Biochemist: The target is a ribosomal protein eL8/eL30/eS12/Gadd45 domain-containing protein from Sulfoacidibacillus.

Target sequence: MNICSVWWKRVSKTTDLLGLLGLAARARALVSGDDVCLSHIRAATARYVLIAQDAGANGAKKIRDKCTFYGIPFATVLTRDVLGRAIGKEERTVVAITDEKFSKRIKEVVEQIVGGVDI

Starting minibinder: SLVDLKVDLLIDFVRKMARHVGMDPSIEEEMVRILERLKEKLLSEPGLSDEEREAKLKEYEERLYPVFSELEKTGDVEEFRRRASRILNN

This is the structural model for those sequences.
């Protein structure tokens, strides 16, 4: 299989993720913004957390440490611009999925993106 | 709709792939031009909901993949233009 097919499969899953994030946002199944997401992490109403790849080091560390402490799964994926645009907002550093069904589906797709063959 | 964002990601993919494999710049620009036409087509088509536009984009992604893959493999720009235009016009 050539490099085009490997890369195309990864970008195709990335566009799937953007669609899921957009749907979750319209269904009010996610929240965004550092303070709001931290509140949901502490309350265990965040089910899955996405942190932008280009988040500031201090802010990202704070979110990751809280996710680890409260046992909330998380991943680093997309840029702030892409993450924000996917949910119909400006740049966003962090998004917390609060719905169980959406969180499971989004986590599955994210794992296929970050766990796949690197290109 | 997310069509604009999704097609921008497809274009970014083509440019990264082109640098990785040392693709002829003229071939890279042919791929990008088709993706730009797809974006324009999907954003301008009347009578579609955002969800319908995104579903059509997914269908085009699947149909265009083998055409892009063949162009990368063979460099046959005229066949690429023919096949890609047929897909975009249907």
């Amino acid at each position: 299989m050539n490099i085009c097919s490997v890369w195309w499969k990864r970008v195709s899953k990335t566009t799937d993720l953007l669609g899921l994030l957009g749907l979750a946002a319209r269904a009010r199944a996610l929240v965004s913004g550092d303070d709001v997401c931290l509140s949901h992490i502490r309350a265990a109403t965040a089910r899955y957390v996405l942190i932008a790849q280009d988040a500031g080091a201090n802010g990202a560390k704070k979110i990751r440490d809280k996710c680890t402490f409260y046992g909330i799964p998380f991943a680093t994926v997309l840029t702030r611009d892409v993450l924000g645009r996917a949910i119909g907002k400006e740049e966003r550093t962090v998004v917390a999925i609060t719905d169980e069904k959406f969180s499971k589906r989004i986590k599955e797709v994210v794992e296929q993106i970050v766990g796949g063959v690197d290109i | 709709s997310l069509v604009d964002l999704k097609v921008d990601l497809l274009i970014d993919f083509v440019r990264k792939m082109a640098r990785h494999v040392g693709m002829d710049p003229s071939i890279e620009e042919e791929m990008v031009r088709i993706l730009e036409r797809l974006k324009e087509k999907l954003l301008s088509e009347p009578g579609l909901s955002d969800e319908e536009r995104e579903a059509k984009l997914k269908e085009y992604e699947e149909r265009l993949y083998p055409v892009f893959s063949e162009l990368e493999k063979t460099g046959d720009v005229e066949e690429f233009r023919r096949r890609a235009s047929r897909i975009l016009n249907n």

Structural biologist: Every structure and binding outcome here is a computer prediction, not a measurement.

Biochemist: What does Glu51→Asp do in the binder's third helix?

Structural biologist: It is predicted to be tolerated. The shorter acid keeps the salt bridge to the target's Arg26, although binder Phe13 loses touch with target Trp8. The starting design remains the incumbent.

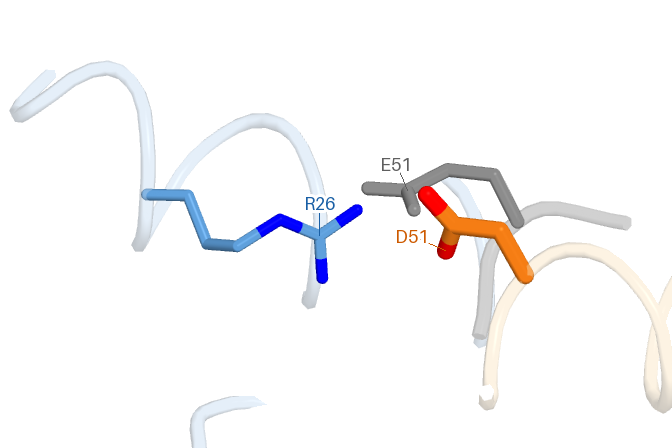
Glu51→Asp beside target Arg26, with the old side chain gray, the new one orange and target residues blue. The close-ups each come from a single predicted structure, whose polar contacts are dashed; only those that persist from model to model count as bonds in the text.

Biochemist: And Ser69→Asp, further along that helix?

Structural biologist: This mutation is predicted to be harmless. Aspartate hydrogen-bonds to target Asn2 just as serine does, and the added charge brings no evident gain, so serine stays.

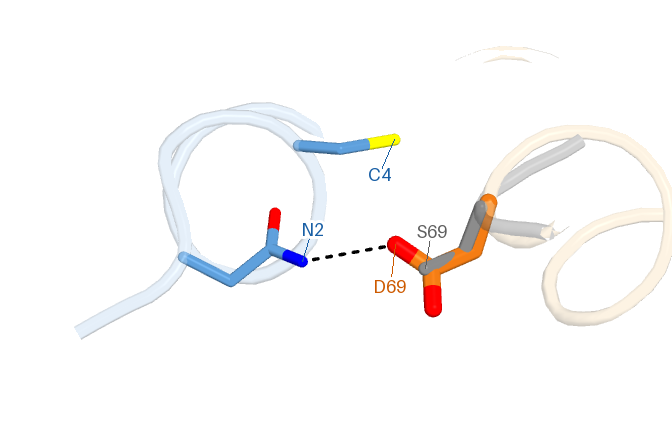
Ser69→Asp with target Asn2 and Cys4.

Biochemist: How does Leu5→Lys fare in the first helix?

Structural biologist: It is predicted to be severely damaging. Leucine nestles against the target's Leu18, Val82, Arg85 and Ala86, whereas the lysine candidate has no reliable docked arrangement. A positive charge probably suits neither that greasy patch nor the neighboring arginine.

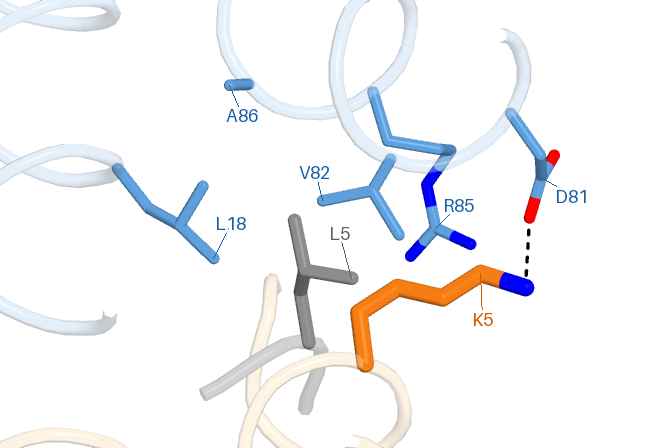
Leu5→Lys with target Leu18, Asp81, Val82, Arg85 and Ala86.

Biochemist: What about Leu5→Tyr?

Structural biologist: Tyrosine is expected to hurt badly. It still meets target Leu18 and Val82 but gives up Arg85 and Ala86. Nearby contacts shift, and binder Lys58 loses a hydrogen bond to target Ser12. I infer that the site needs leucine's compact shape as well as its nonpolar character.

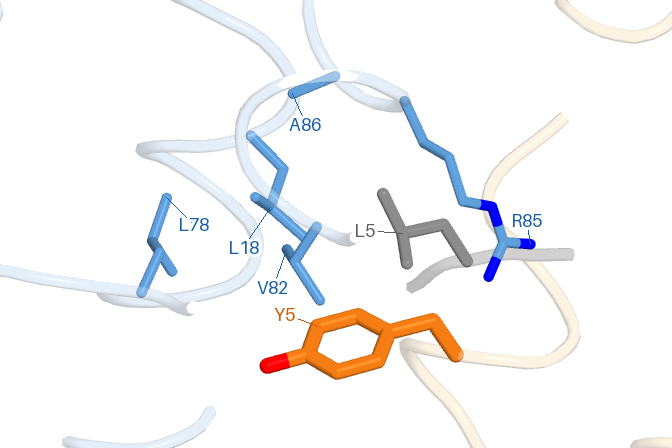
Leu5→Tyr with target Leu18, Leu78, Val82, Arg85 and Ala86.

Biochemist: Back at binder position 51, what comes of Glu51→Pro?

Structural biologist: The prediction is that proline is tolerated, with no real change. It gives up the salt bridge to target Arg26 and makes no lasting contact in its place, which suggests that the bridge contributes little. The incumbent stands.

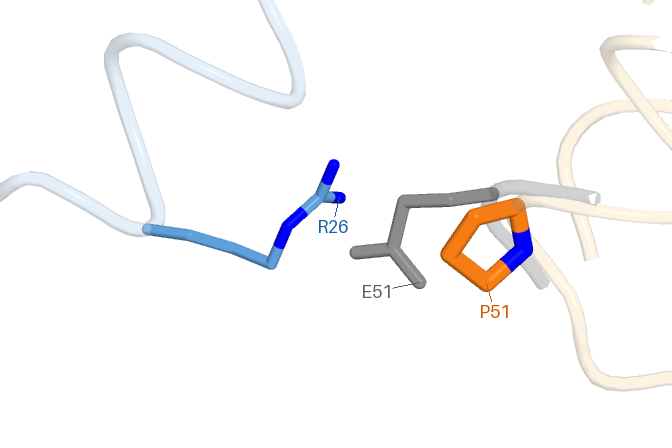
Glu51→Pro near target Arg26.

Biochemist: How does the first helix take Met17→Ile?

Structural biologist: That is predicted to destabilize the complex. Methionine lies against both Cys4 and Trp7 of the target, while isoleucine reaches only Trp7. Its branch close to the backbone may fit awkwardly here.

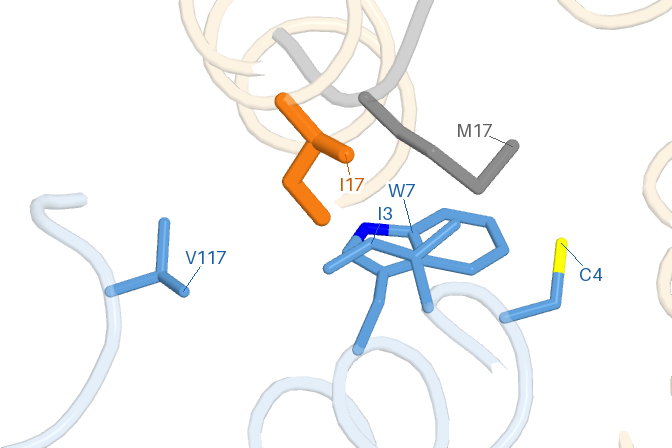
Met17→Ile with target Ile3, Cys4, Trp7 and Val117.

Biochemist: And Met17→Leu?

Structural biologist: Leucine is predicted to be harmless, though not enough to displace methionine. It too keeps only target Trp7, and the binder's Leu5, Lys16 and Val21 each shed a contact. Losing Cys4 therefore cannot by itself explain isoleucine's result. Leucine branches further out and is more at home in a helix, which may be the difference.

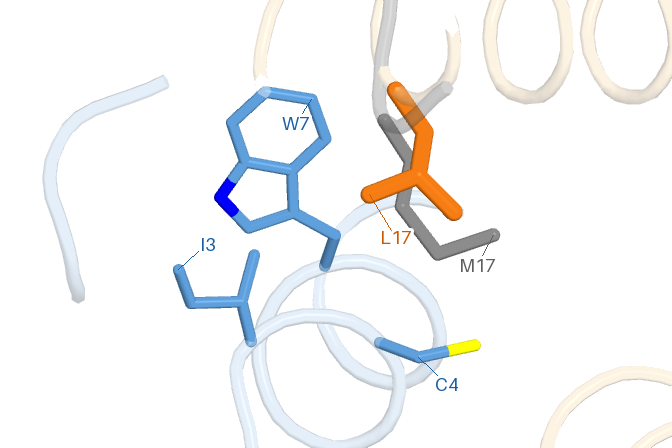
Met17→Leu with target Ile3, Cys4 and Trp7.

Biochemist: What happens with Tyr65→Phe in the third helix?

Structural biologist: It is predicted to be advantageous, and this candidate becomes the incumbent. Both rings rest on target Cys4, Ser5 and Trp8, so the contacts alone don't explain the gain. Tyrosine's hydroxyl has no hydrogen-bond partner on the target, and removing it may spare the cost of burying a polar group.

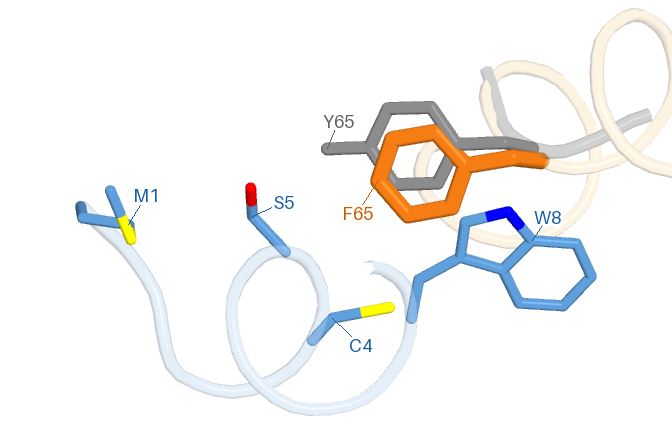
Tyr65→Phe with target Met1, Cys4, Ser5 and Trp8.

Biochemist: From there, what about Phe65→Asp?

Structural biologist: Aspartate is predicted to be very harmful. It retains target Trp8 but loses Cys4 and Ser5, and new contacts from binder Glu61 and Glu72 don't compensate. A small, charged group is probably a poor substitute for a ring covering tryptophan.

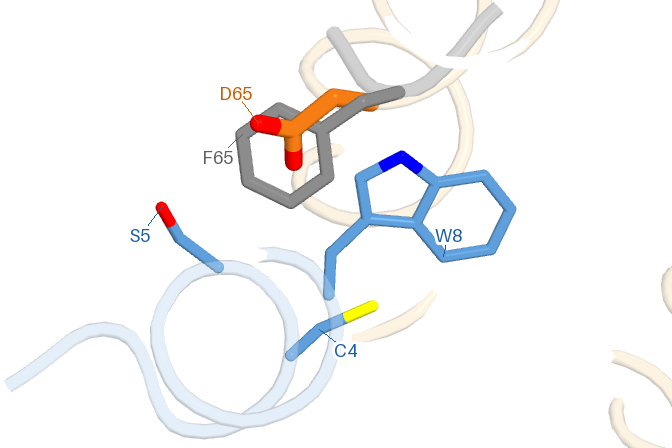
Phe65→Asp with target Cys4, Ser5 and Trp8.

Biochemist: What does Ile34→Lys do in the second helix?

Structural biologist: It is expected to hurt a great deal, although neither residue has steady contact with the target. The interface rearranges: binder Lys6 leaves target Leu18, binder Leu10 trades Val11 for Trp8, and binder Lys58 loses its bond to the Ser12 backbone. Isoleucine may support the packing that holds the binding helices in place.

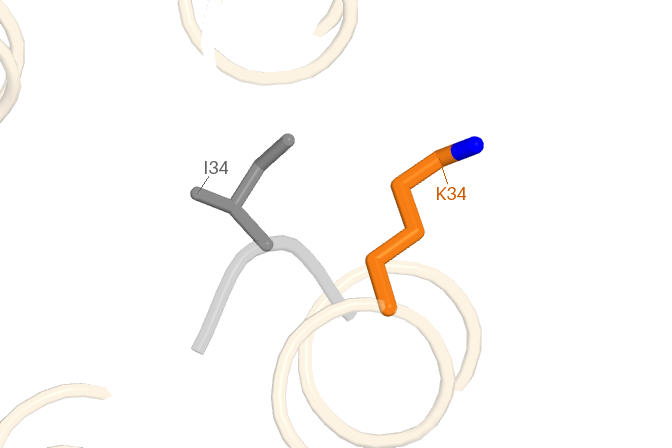
Ile34→Lys, with no target residue close enough to draw.

Biochemist: And Lys39→Arg, in the same helix?

Structural biologist: This one is predicted to stabilize the complex, and it joins Phe65 in the incumbent. Neither side chain engages the target. Elsewhere, binder Phe65 swaps target Ser5 for Ser12 and binder Glu72 gains Cys4, while the binder's Asp4 loses its salt bridge to Arg85 and its Lys16 leaves Trp7. These mixed changes offer no clear explanation, and the effect is presumably indirect.

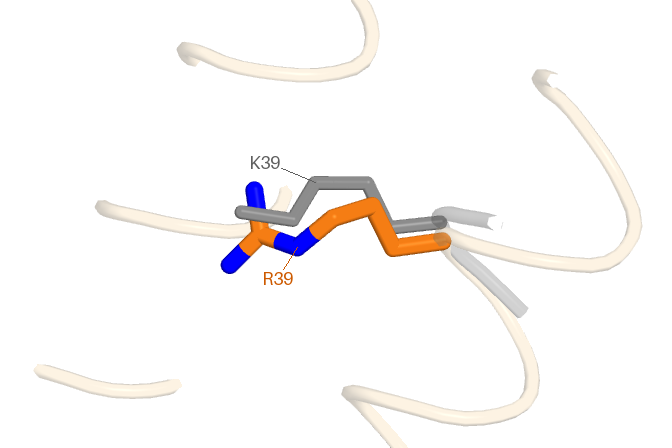
Lys39→Arg, with no target residue near enough to show.

Biochemist: How does Lys58→Gln turn out in the third helix?

Structural biologist: The mutation is predicted to be strongly damaging. Lysine hydrogen-bonds to target Ser12, including its backbone, and to Thr15, and it forms a salt bridge with Asp16. Glutamine only grazes Asp16. Being shorter and neutral, it apparently cannot tie that polar cluster together, so lysine stays.

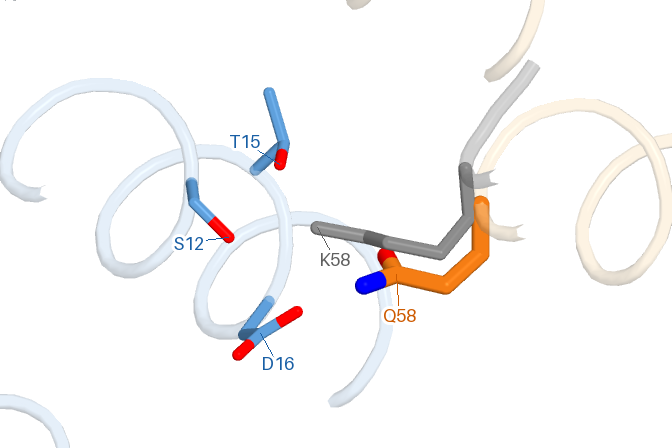
Lys58→Gln with target Ser12, Thr15 and Asp16.

Biochemist: What about Phe13→Glu in the first helix?

Structural biologist: Glutamate is predicted to be helpful and is carried into the incumbent. By now the phenylalanine sits against target Val11 and Ile119. Glutamate gives up Ile119 but keeps Val11, adding a hydrogen bond to Trp7 and a salt bridge to Arg10, while binder Lys16 regains Trp7. Its carbon stem can still pack, and its charged tip finds partners a plain ring cannot use, which probably accounts for the gain.

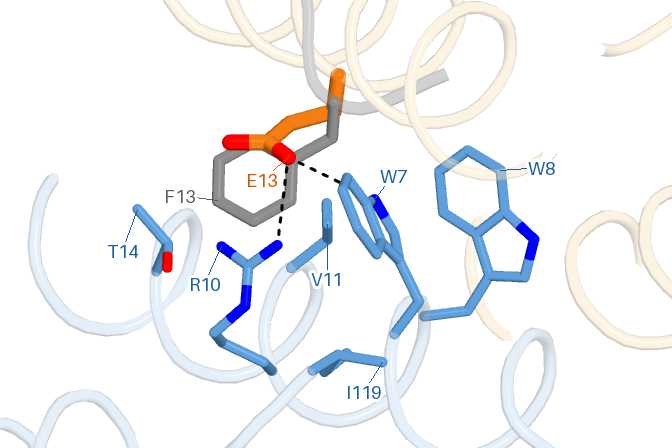
Phe13→Glu with target Trp7, Trp8, Arg10, Val11, Thr14 and Ile119.

Biochemist: How does Leu5→Tyr behave in this incumbent?

Structural biologist: Again it is predicted to destabilize the complex severely. This time tyrosine holds target Val82 and Arg85 but loses Leu18 and Ala86, and binder Asp8 loses its salt bridge to Arg85. In neither background does the ring reproduce leucine's fit.

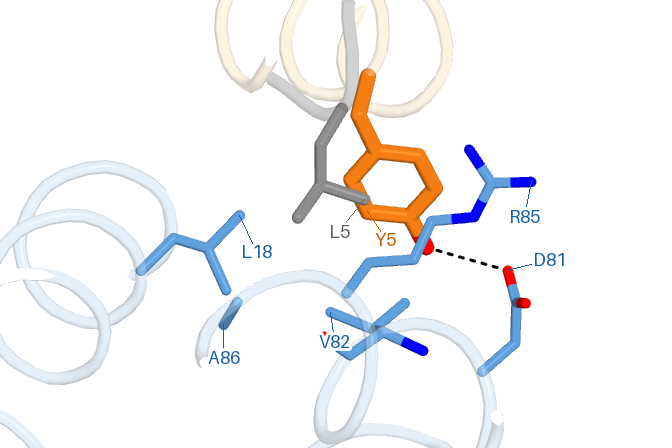
Leu5→Tyr with target Leu18, Asp81, Val82, Arg85 and Ala86.

Biochemist: What of Glu72→Gln, in the third helix?

Structural biologist: It is predicted to be tolerated, leaving the incumbent unchanged. Glutamine preserves the contact with target Cys4 and adds a hydrogen bond to Trp8. That bond may merely replace one with water, and so bring little net benefit.

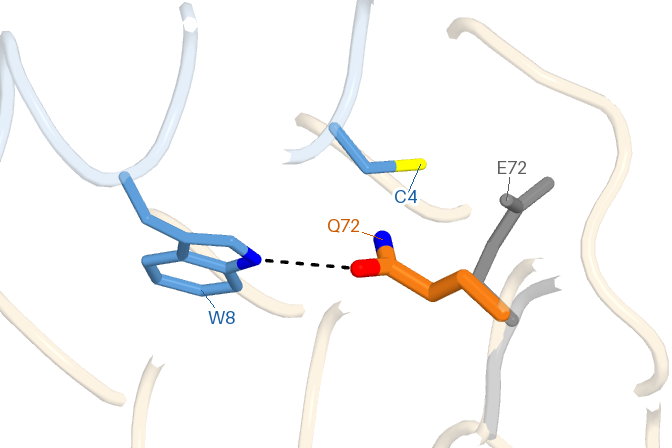
Glu72→Gln with target Cys4 and Trp8.

Biochemist: And Leu10→Ala, in the first helix?

Structural biologist: Alanine is expected to hurt substantially. Leucine only brushes target Val11 and Thr15, and alanine still brushes Val11, so the direct loss is small. However, binder Lys58 and Glu61 each lose a contact with Thr15, and binder Phe65 leaves Ser12. Leucine's bulk may brace the third helix in its binding position.

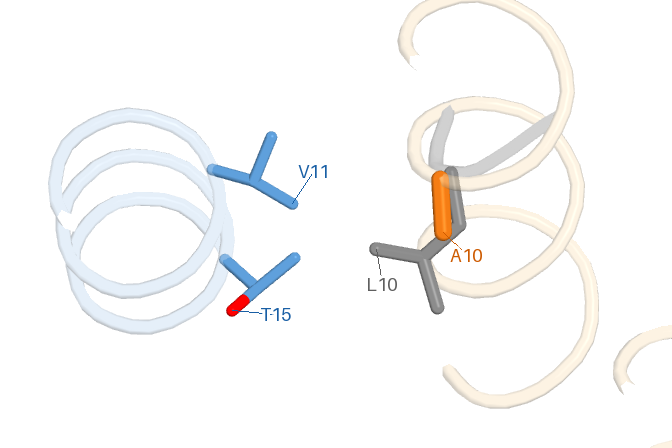
Leu10→Ala with target Val11 and Thr15.

Biochemist: What does Glu72→Lys do?

Structural biologist: The charge reversal is predicted to be harmless, and it isn't adopted. Lysine leans on target Cys4 as glutamate does. With acid, amide and base faring alike, charge seems unimportant here.

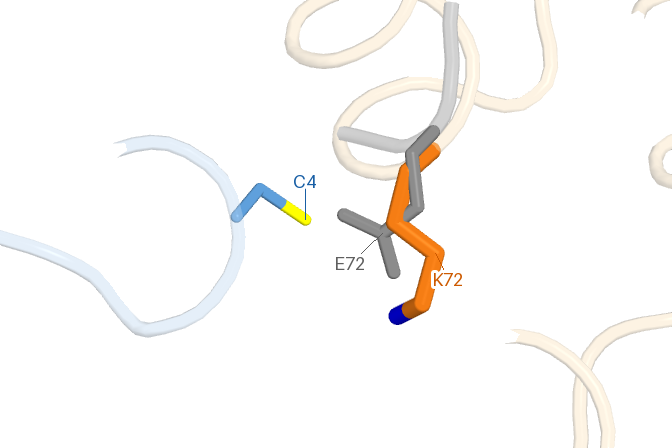
Glu72→Lys beside target Cys4.

Biochemist: How about Met17→Glu?

Structural biologist: That is predicted to be highly damaging. Methionine now spans target Cys4, Trp7 and Trp8, whereas glutamate keeps only Trp7. The binder's Glu13, Lys16 and His20 all lose their hold on that tryptophan too. Unlike position 13, this site offers the acid no salt bridge, so it likely needs a nonpolar side chain.

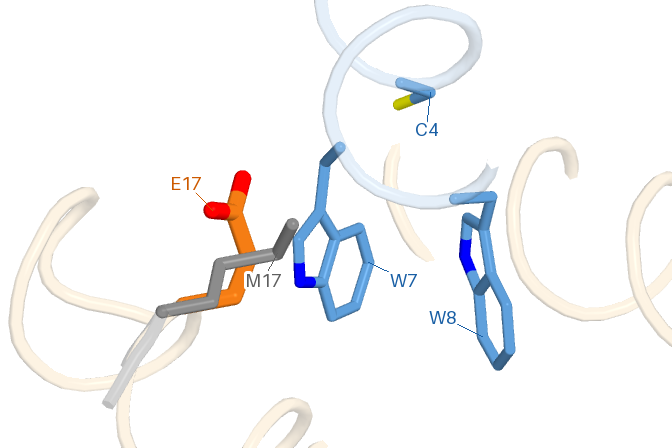
Met17→Glu with target Cys4, Trp7 and Trp8.

Biochemist: And Phe65→Asp in the present incumbent?

Structural biologist: Once more it is predicted to be very harmful. Phenylalanine covers target Trp8, Val11 and Ser12, and with aspartate no dependable binding arrangement emerges. That supports the idea that this surface needs a large nonpolar partner.

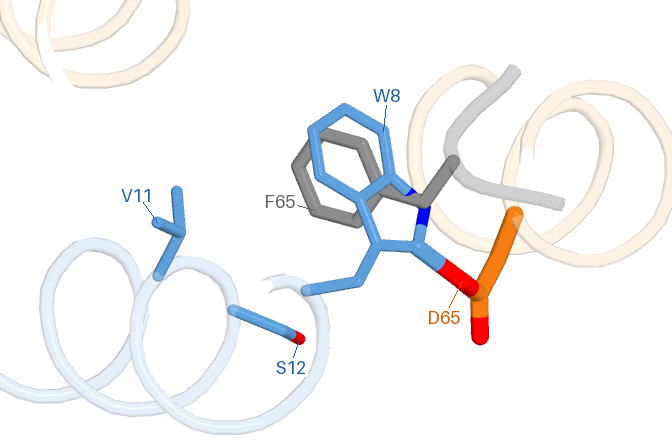
Phe65→Asp with target Trp8, Val11 and Ser12.

Biochemist: Which design comes out best overall?

Structural biologist: The one carrying Tyr65→Phe, Lys39→Arg and Phe13→Glu. It is predicted to bind far better than the starting design, with a confidently modelled interface.

Final sequence: SLVDLKVDLLIDEVRKMARHVGMDPSIEEEMVRILERLREKLLSEPGLSDEEREAKLKEYEERLFPVFSELEKTGDVEEFRRRASRILNN

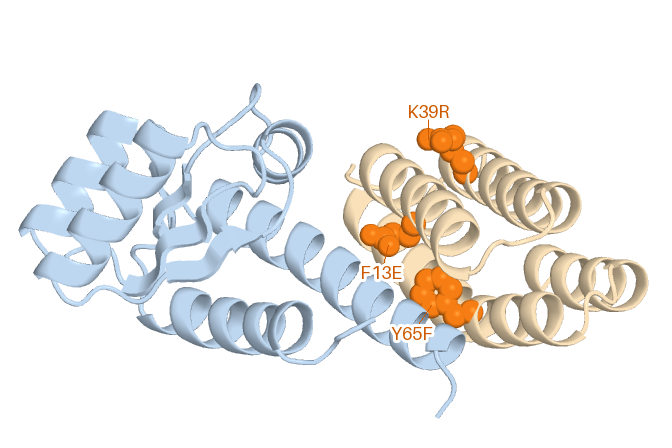
The final complex, with the target pale blue, the binder pale orange and the side chains that differ from the start as orange spheres.

Biochemist: So what does this target want from a binder?

Structural biologist: The predictions favor well-fitted nonpolar side chains at three binder positions: leucine at 5 against target Leu18, Val82, Arg85 and Ala86; methionine at 17 against Cys4, Trp7 and Trp8, with leucine tolerated; and phenylalanine at 65 over Trp8, Val11 and Ser12. They favor charges that have specific partners, with binder Lys58 meeting Ser12, Thr15 and Asp16, and binder Glu13 meeting Trp7 and Arg10.

They also favor keeping the binder's Leu10, Ile34 and Arg39, which seem to act indirectly, while its positions 51, 69 and 72 accept the substitutions tried. They argue against lysine or tyrosine at 5, isoleucine or glutamate at 17, aspartate at 65, glutamine at 58, and replacing the likely supports at 10 and 34 with something small or charged.